# Varying an antibody Fv against a DUF982 domain protein

The target was a DUF982 domain-containing protein from Paracoccaceae: MEDQATGLRTIRPVAYQETDNRFRIVSDANGMGKALIEHCDFFDTNYLRAARSCIAFAEGNATPEKVRADFIQALMSAGVFVREG

The starting antibody Fv was: VH: QVQLQQSGPRLVRPSQTLSLTCAISGDSISNSRAVWSWIRQSPSRGLEWLGYTYYKGRWYNDYAVSVKSRITVNPDTSRNQFTLQLNSVTPEDTALYYCARMGLESLLSLFKFIAYWGQGTLVTVSS VL: QSALTQPASVSGSPGQSITISCTGTSSNIGGGNFVNWYQQHPDKAPKVLLYEDSKRASGVSSRFSGSKSGNTASLTISGLQAEDQADYHCSSYASSGQLVFGGGTKLTVL

The two are predicted to dock like this:
């Protein structure tokens, strides 16, 4: 059983287009939260789902796969290009 | 220090338009991490969110379903204010009206709550 | 009509604990929606107590705690004090993106 030996919960990385010429890579709850706040409509239903999932993931109450999917959906809803979605 | 100062009439006749203004100090209405809302309070309905405006690359607006056909919330960037306009009022619109700023406590708080409220304006709709 | 149901009133004596409930549906609480709690003294604007179900706002006493299970969120006030006499309101973001409030609960300290 792979454990949390580092104590840091991570997801399989997501690369999203931050600017026309730059991608950002995100692999943890803080990175996902920052990206959501910077790019999303705060009242979009996909944002709200991803925000709940990020908090649940940080608390150990959501799987990495679930939060990753929700995060990607929220970025796409905001019109952000995601390379590995 | 964020402060919200309300102004506008306290008596409005039925069928007229209720207009209130909220002046912002200590923050910018264009702050992309803040949402500017109107909320009202009455004994029969309690607190009731009415609508918001906020800026993130463009202006976003939404309104409570119960008033959506009659309401507009508009920013005024030159005066750092936002307004409520509620058309075709009836006595059921009598309430204490608040403007409010919804914002984030920190980057790890992904949901907004209302930390700053205006002083309140009691509006009576009566003939 | 309030989208979230709170008891109209609750009461308790100094030093006791009381709990105020806030009940909704799967679309506004039970779907993992976060709940905020506000305290309102007479003739004052509401003040945030708790956000994201259980996180205390800056300066809020640890006597205030929150929990959520299923469609019901709860605010618990331990060590009840006279100054806790106020109205208490819950709110959440419904799945539609609408901000909704409970009807409010008047707490009387006997």
């Amino acid at each position: 059983m792979e454990d949390q030996a580092t104590g840091l919960r991570t997801i399989r990385p997501v690369a999203y287009q931050e600017t026309d010429n730059r991608f950002r890579i995100v692999s943890d709850a803080n990175g996902m939260g920052k990206a959501l706040i910077e790019h999303c409509d705060f009242f979009d239903t996909n944002y709200l789902r991803a925000a709940r999932s990020c908090i649940a993931f940080a608390e150990g109450n959501a799987t990495p796969e679930k939060v990753r999917a929700d995060f990607i959906q929220a970025l796409m809803s905001a019109g952000v290009f995601v390379r590995e979605g | 220090q964020v402060q919200l100062q309300q102004s506008g009439p306290r008596l409005v006749r039925p069928s007229q338009t209720l207009s209130l203004t909220c002046a912002i100090s200590g923050d910018s209405i264009s702050n992309s991490r803040a949402v500017w809302s109107w909320i009202r309070q009455s004994p029969s309905r309690g607190l009731e969110w009415l609508g918001y405006t906020y800026y993130k690359g463009r202006w976003y607006n939404d309104y409570a379903v119960s008033v959506k056909s009659r309401i507009t919330v508009n920013p005024d960037t030159s005066r750092n204010q936002f307004t409520l306009q509620l058309n075709s009022v009836t006595p059921e619109d009598t309430a204490l009206y608040y403007c409010a700023r919804m914002g984030l406590e920190s980057l790890l708080s992904l949901f907004k709550f209302i930390a700053y409220w205006g002083q309140g304006t009691l509006v009576t709709v009566s003939s | 009509q309030s989208a979230l149901t709170q008891p109209a009133s609750v009461s308790g004596s100094p030093g006791q604990s009381i709990t105020i409930s806030c009940t909704g549906t799967s679309s506004n609480i039970g779907g993992g929606n976060f709940v905020n709690w506000y305290q309102q003294h007479p003739d004052k604007a509401p003040k945030v107590l708790l956000y994201e179900d259980s996180k205390r706002a800056s300066g809020v006493s640890s006597r205030f705690s929150g929990s959520k299970s299923g469609n019901t969120a709860s605010l618990t006030i331990s060590g009840l004090q006279a100054e806790d006499q106020a109205d208490y309101h819950c709110s959440s973001y419904a799945s539609s993106g609408q901000l909704v409030f409970g009807g409010g609960t008047k707490l009387t300290v006997l």

Residues are numbered sequentially along each chain, not by an antibody scheme. All structures and outcomes came from computational prediction, not from experiment.

The target site combined a loop, carrying Asp41, Phe42 and Phe43, with a helical surface presenting Ile37, Leu48, Ala51, Arg52 and Ile55. The heavy-chain CDRs gathered around the loop's phenylalanines, while CDR-H3 also lay along the helices beside light-chain Phe34. The starting design served as the first lead.

## 1. Heavy-chain Tyr52→Arg and Phe111→Ile

Combining Tyr52→Arg in CDR-H2 with Phe111→Ile in CDR-H3 left computed binding about level, and the starting design was retained. Arginine still lay against target Phe43. Phenylalanine had covered target Leu48, Ala51, Arg52 and Ile55, whereas the smaller isoleucine only grazed the first two. Heavy-chain Arg33 also lost its salt bridge to target Glu38. The contacts did not explain why these losses cost so little.

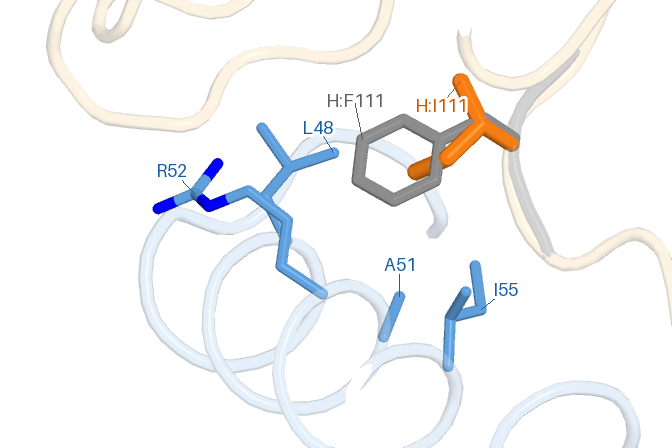
Heavy-chain Phe111→Ile is shown beside target Leu48, Ala51, Arg52 and Ile55, with the old side chain gray, the new one orange and the target blue. Here and below, any dashes link polar atoms that lie close in one sampled model; some don't hold up in repeat predictions, and the text doesn't count them.

## 2. Heavy-chain Leu107→Val and Phe111→Ile

Pairing Leu107→Val with Phe111→Ile, both in CDR-H3, gave a large predicted gain, and this candidate became the current lead. Heavy-chain Leu107 had brushed target Ile37, but valine made no lasting contact. Heavy-chain Ile111 settled on target Ala51, and heavy-chain Leu108 took over from Leu104 against target Ile37. Smaller hydrophobic side chains may have let the loop seat better, although neither replacement was tested alone.

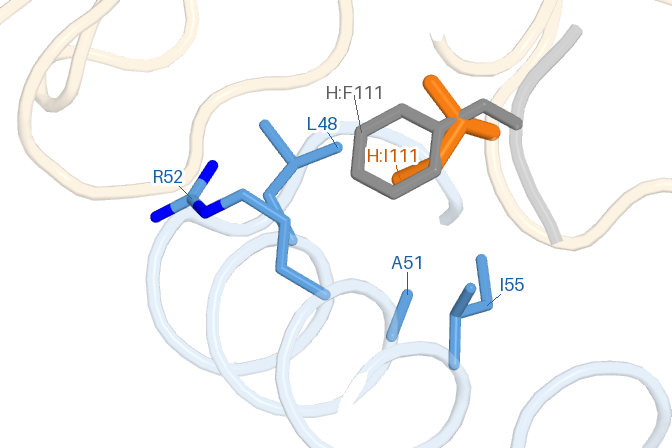
Heavy-chain Phe111→Ile is shown with target Leu48, Ala51, Arg52 and Ile55.

## 3. Heavy-chain Lys112→Pro

Lys112→Pro in CDR-H3 was predicted to be tolerated, without benefit, and was not kept. Proline rested on target Phe42 as lysine had, suggesting that this contact needed no positive charge. Heavy-chain Leu104 reached target Ile37 and Phe42, while heavy-chain Leu108 left Ile37.

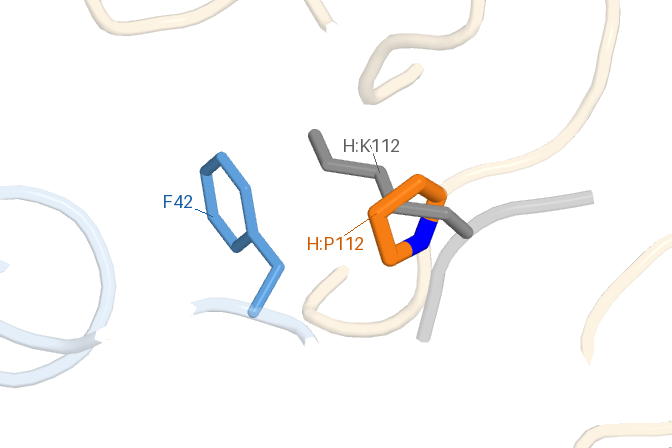
Heavy-chain Lys112→Pro is shown beside target Phe42.

## 4. Heavy-chain Met102→Ile

With Met102→Ile in CDR-H3, computed binding went down sharply. Methionine had pressed against target Phe43, which isoleucine scarcely reached, and heavy-chain Val35 lost contact with target Phe42. A long, flexible side chain probably fitted here better than one branched near the backbone. The current lead stood.

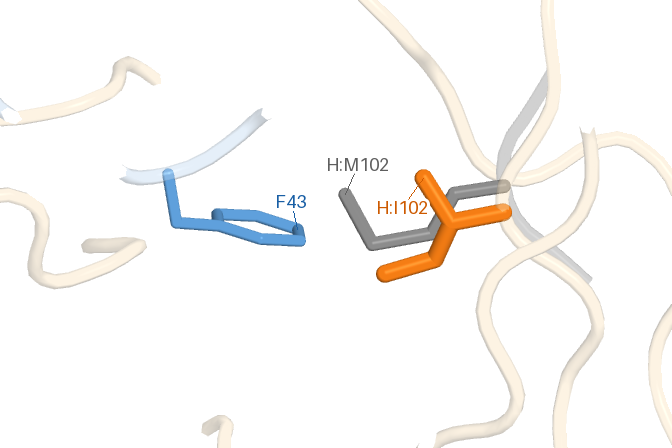
Heavy-chain Met102→Ile is shown beside target Phe43.

## 5. Heavy-chain Met102→Ile and Leu104→Val

Together, Met102→Ile and Leu104→Val in CDR-H3 were predicted to weaken binding and were dropped. Valine met target Ile37, where leucine had held no stable contact, but isoleucine lost methionine's hold on target Phe43. The added helix contact apparently did not repay that loss.

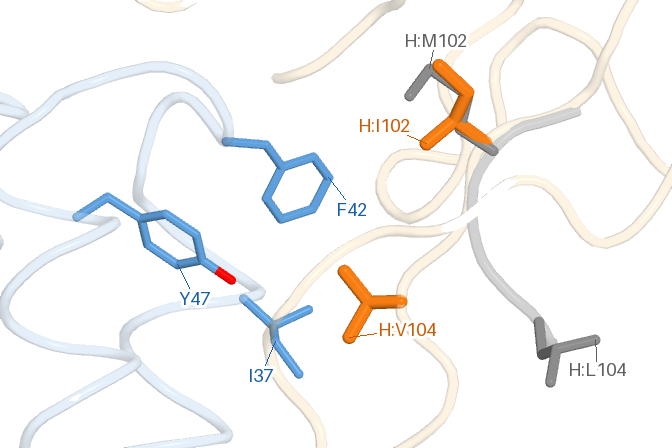
Heavy-chain Met102→Ile and Leu104→Val are shown with target Ile37, Phe42 and Tyr47, the old binder superposed on the new pose.

## 6. Heavy-chain Leu104→Val

Alone, Leu104→Val produced a predicted loss, leaving the current lead in place. Neither side chain consistently touched the target. However, heavy-chain Leu108 and Leu110 came away from target Ile37 and Ile55, respectively, so the replacement may have acted through the shape of CDR-H3.

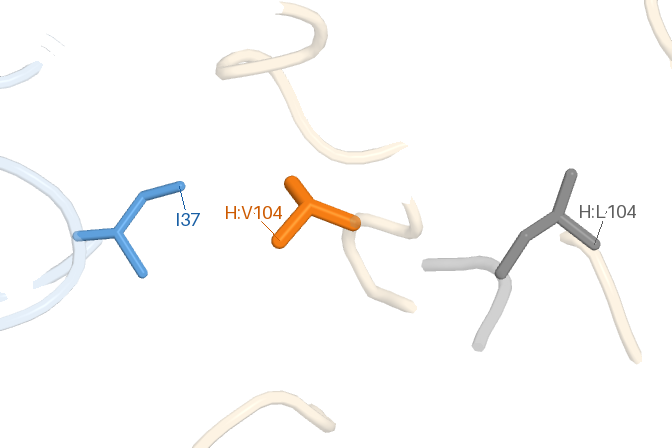
Heavy-chain Leu104→Val is shown near target Ile37, the old binder superposed on the new pose.

## 7. Light-chain Phe34→Trp

Phe34→Trp in CDR-L1 was predicted to be severely damaging and was rejected. Tryptophan kept phenylalanine's contacts with target Arg52 and Ile55 and extended to Ala51, which heavy-chain Ile111 no longer reached. The larger ring may have crowded its neighbours, gaining contact at their expense.

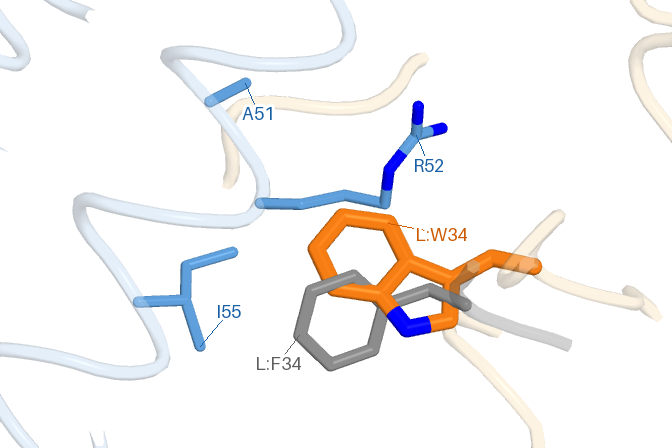
Light-chain Phe34→Trp is shown with target Ala51, Arg52 and Ile55.

## 8. Light-chain Ser96→Asp

Computed binding held steady with Ser96→Asp in CDR-L3, which was not adopted. Both side chains merely skimmed target Thr45, consistent with a peripheral position where a new charge could remain in water.

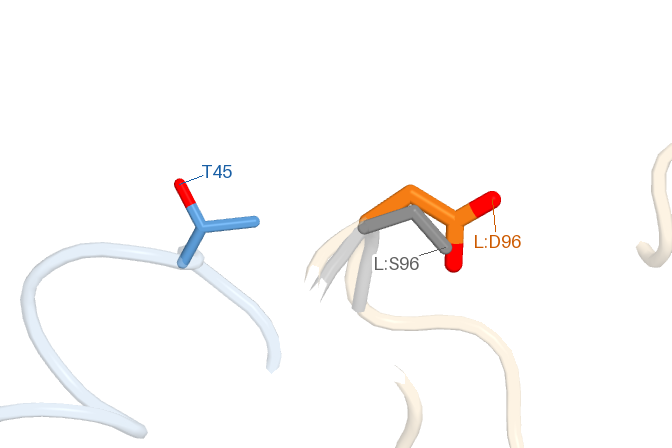
Light-chain Ser96→Asp is shown beside target Thr45.

## 9. Heavy-chain Tyr54→Trp and Ile111→Leu, light-chain Phe34→Tyr

These replacements, in CDR-H2, CDR-H3 and CDR-L1, made the candidate far less likely to bind, by the model, and none was kept. In the current lead, heavy-chain Tyr54 hydrogen-bonded to target Asp41 and the Phe42 backbone, while the other two residues lay on the helices. The new complex could not be placed reliably, so its contacts offered no explanation.

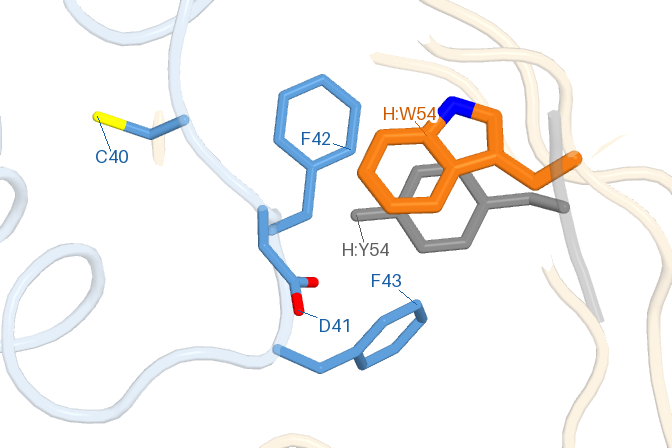
Heavy-chain Tyr54→Trp is shown with target Cys40, Asp41, Phe42 and Phe43.

## 10. Heavy-chain Tyr60→Lys, light-chain Asn33→Tyr and Phe34→Val

This set of CDR-H2 and CDR-L1 replacements was predicted to be roughly neutral, and the current lead stayed. Lysine largely gave up tyrosine's contact with target Asp41. Valine, unlike phenylalanine, missed target Arg52 and hardly reached Ile55. Light-chain Tyr33, however, lay against and hydrogen-bonded to target Arg52, which asparagine had only grazed, possibly offsetting those losses.

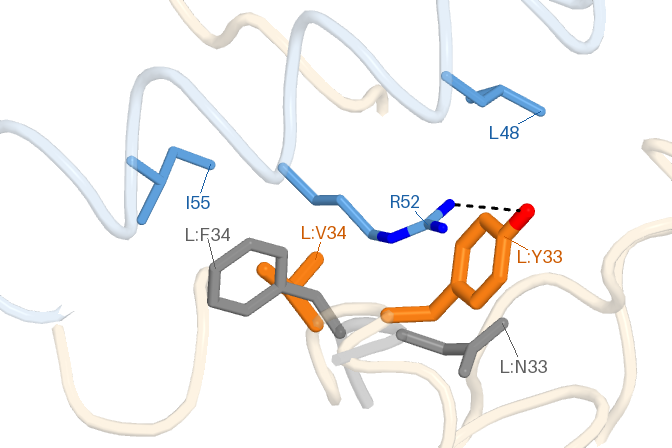
Light-chain Asn33→Tyr and Phe34→Val are shown with target Leu48, Arg52 and Ile55.

## 11. Heavy-chain Tyr54→Leu and Leu104→Val, light-chain Asn33→Gln

Computed binding went up with these three replacements, and all entered the current lead. Heavy-chain Leu54 touched target Asp41 and Phe42 without tyrosine's hydrogen bonds. Meanwhile, heavy-chain Tyr52 gained a hydrogen bond to target Asp41, and heavy-chain framework Trp49 met target Phe43. Heavy-chain position 104 still lacked stable contact, and light-chain position 33 still only brushed target Arg52.

The smaller leucine may have let its neighbours close around the target loop, but no variant isolated it. Leu104→Val, unfavorable alone in candidate 6, was either outweighed or better suited to this background.

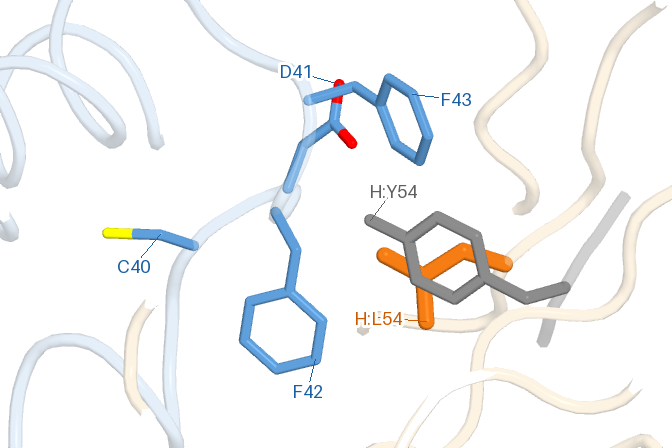
Heavy-chain Tyr54→Leu is shown with target Cys40, Asp41, Phe42 and Phe43.

## 12. Heavy-chain Tyr52→Val and Tyr60→Phe, light-chain Tyr93→Arg

Replacing these tyrosines in CDR-H2 and CDR-L3 caused a large predicted loss, so the current lead remained. Valine kept contact with target Phe43 but lost the hydrogen bond to Asp41, while phenylalanine preserved its predecessor's packing. Arginine stayed on target Phe43 and Leu48 and even added hydrogen bonds. Heavy-chain Asp62 also came close to target Asp41. Depriving that carboxylate of a partner while bringing a like charge near was plausibly costly, though the replacements' effects could not be separated.

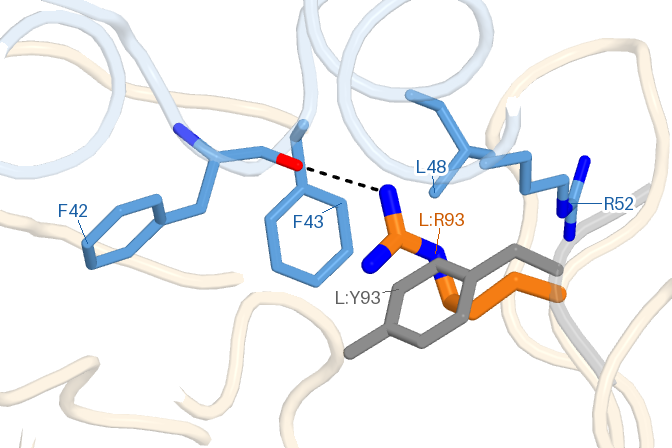
Light-chain Tyr93→Arg is shown with target Phe42, Phe43, Leu48 and Arg52.

## 13. Light-chain Phe34→Ala and Gly97→Ser

Phe34→Ala in CDR-L1 with Gly97→Ser in CDR-L3 was predicted to weaken binding greatly and was discarded. Alanine lost the ring's contacts with target Arg52 and Ile55. Serine hydrogen-bonded to the backbone of target Phe43, a residue glycine had only skimmed. Lost helix coverage, crowding at the loop, or both may have been responsible.

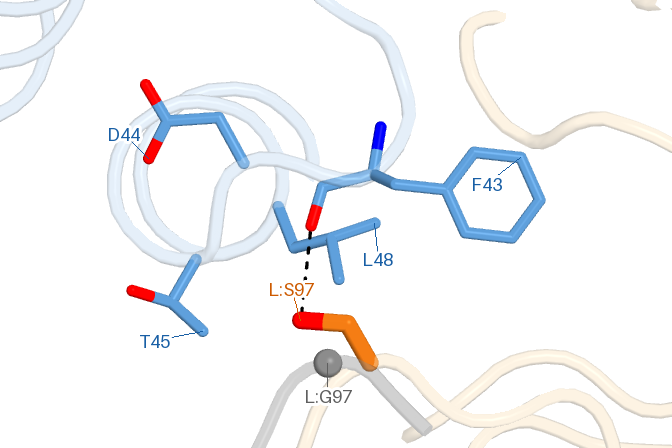
Light-chain Gly97→Ser is shown with target Phe43, Asp44, Thr45 and Leu48.

## 14. Heavy-chain Val35→Tyr

Val35→Tyr in CDR-H1 sent computed binding steeply down and was not kept. Valine had nestled against target Phe42 and Phe43. With tyrosine, the model found no dependable arrangement of the complex, perhaps because there was no room for the ring.

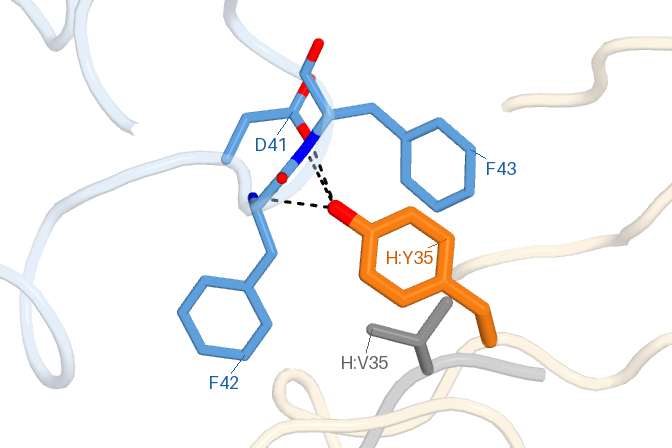
Heavy-chain Val35→Tyr is shown with target Asp41, Phe42 and Phe43.

## 15. Heavy-chain Val35→Ile and light-chain Gly97→Ala

A large predicted loss followed these replacements, and the current lead was unchanged. Isoleucine retained contact with target Phe42 and Phe43, and alanine, like glycine, grazed target Phe43, Thr45 and Leu48. Elsewhere, heavy-chain Lys56 lost its hydrogen bond to the target Cys40 backbone. Even one extra carbon at either position may have displaced the target loop.

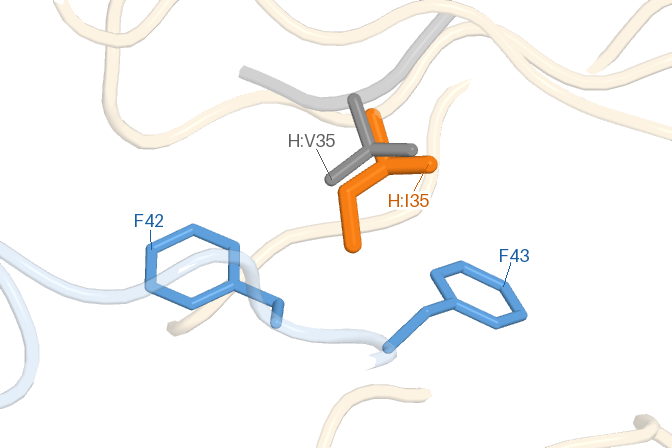
Heavy-chain Val35→Ile is shown with target Phe42 and Phe43.

## 16. Heavy-chain Lys112→Pro

On the current lead from candidate 11, Lys112→Pro was predicted to strengthen binding and was carried forward. Lysine had rested on target Phe42, whereas proline only brushed Phe42 and Leu48. However, heavy-chain Val104 now met target Ile37 and Phe42, and heavy-chain Val107 reached target Asn30. Proline's restricted backbone may have steadied a useful CDR-H3 shape. Its neutral result in candidate 3 showed that the benefit depended on the surrounding sequence.

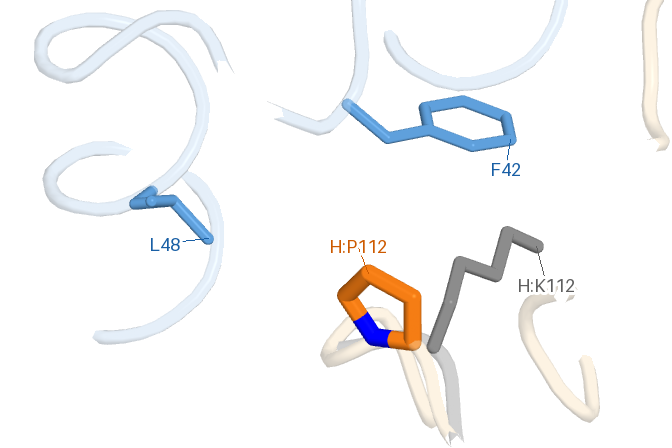
Heavy-chain Lys112→Pro is shown with target Phe42 and Leu48.

## The resulting design and the target's preferences

Candidate 16 was the best overall, with computed binding far above that of the start. It carried heavy-chain Tyr54→Leu, Leu104→Val, Leu107→Val, Phe111→Ile and Lys112→Pro, plus light-chain Asn33→Gln.

Its sequence was: VH: QVQLQQSGPRLVRPSQTLSLTCAISGDSISNSRAVWSWIRQSPSRGLEWLGYTLYKGRWYNDYAVSVKSRITVNPDTSRNQFTLQLNSVTPEDTALYYCARMGVESVLSLIPFIAYWGQGTLVTVSS VL: QSALTQPASVSGSPGQSITISCTGTSSNIGGGQFVNWYQQHPDKAPKVLLYEDSKRASGVSSRFSGSKSGNTASLTISGLQAEDQADYHCSSYASSGQLVFGGGTKLTVL

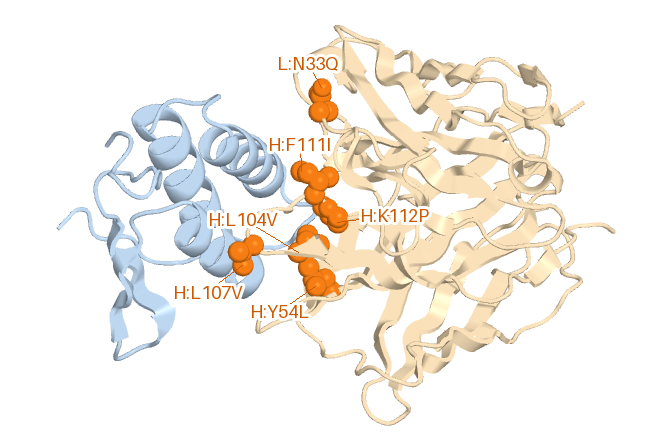
The whole final complex is shown with the target pale blue, the binder pale orange and side chains differing from the start as orange spheres.

The predictions favored a close hydrophobic fit around target Phe42 and Phe43, supplied by compact heavy-chain Val35, flexible Met102 and aromatic Trp49, together with light-chain Tyr93. Hydrogen-bond donors bordered this patch: heavy-chain Tyr52 served target Asp41, and heavy-chain Lys56 served the target backbone at Ile37 and Cys40.

Along the helices, the favored design used aliphatic side chains at heavy-chain positions 104, 107, 108 and 110, followed by isoleucine at 111 and proline at 112. Light-chain Phe34 covered target Arg52 and Ile55, and its replacement was tolerated only in a candidate that also placed tyrosine at light-chain position 33.

The predictions argued against isoleucine at heavy-chain 102, tyrosine at heavy-chain 35 and tryptophan at light-chain 34. Less certainly, because these changes came only in combinations, they disfavored enlarging light-chain Gly97 or removing the hydrogen bond between heavy-chain Tyr52 and target Asp41.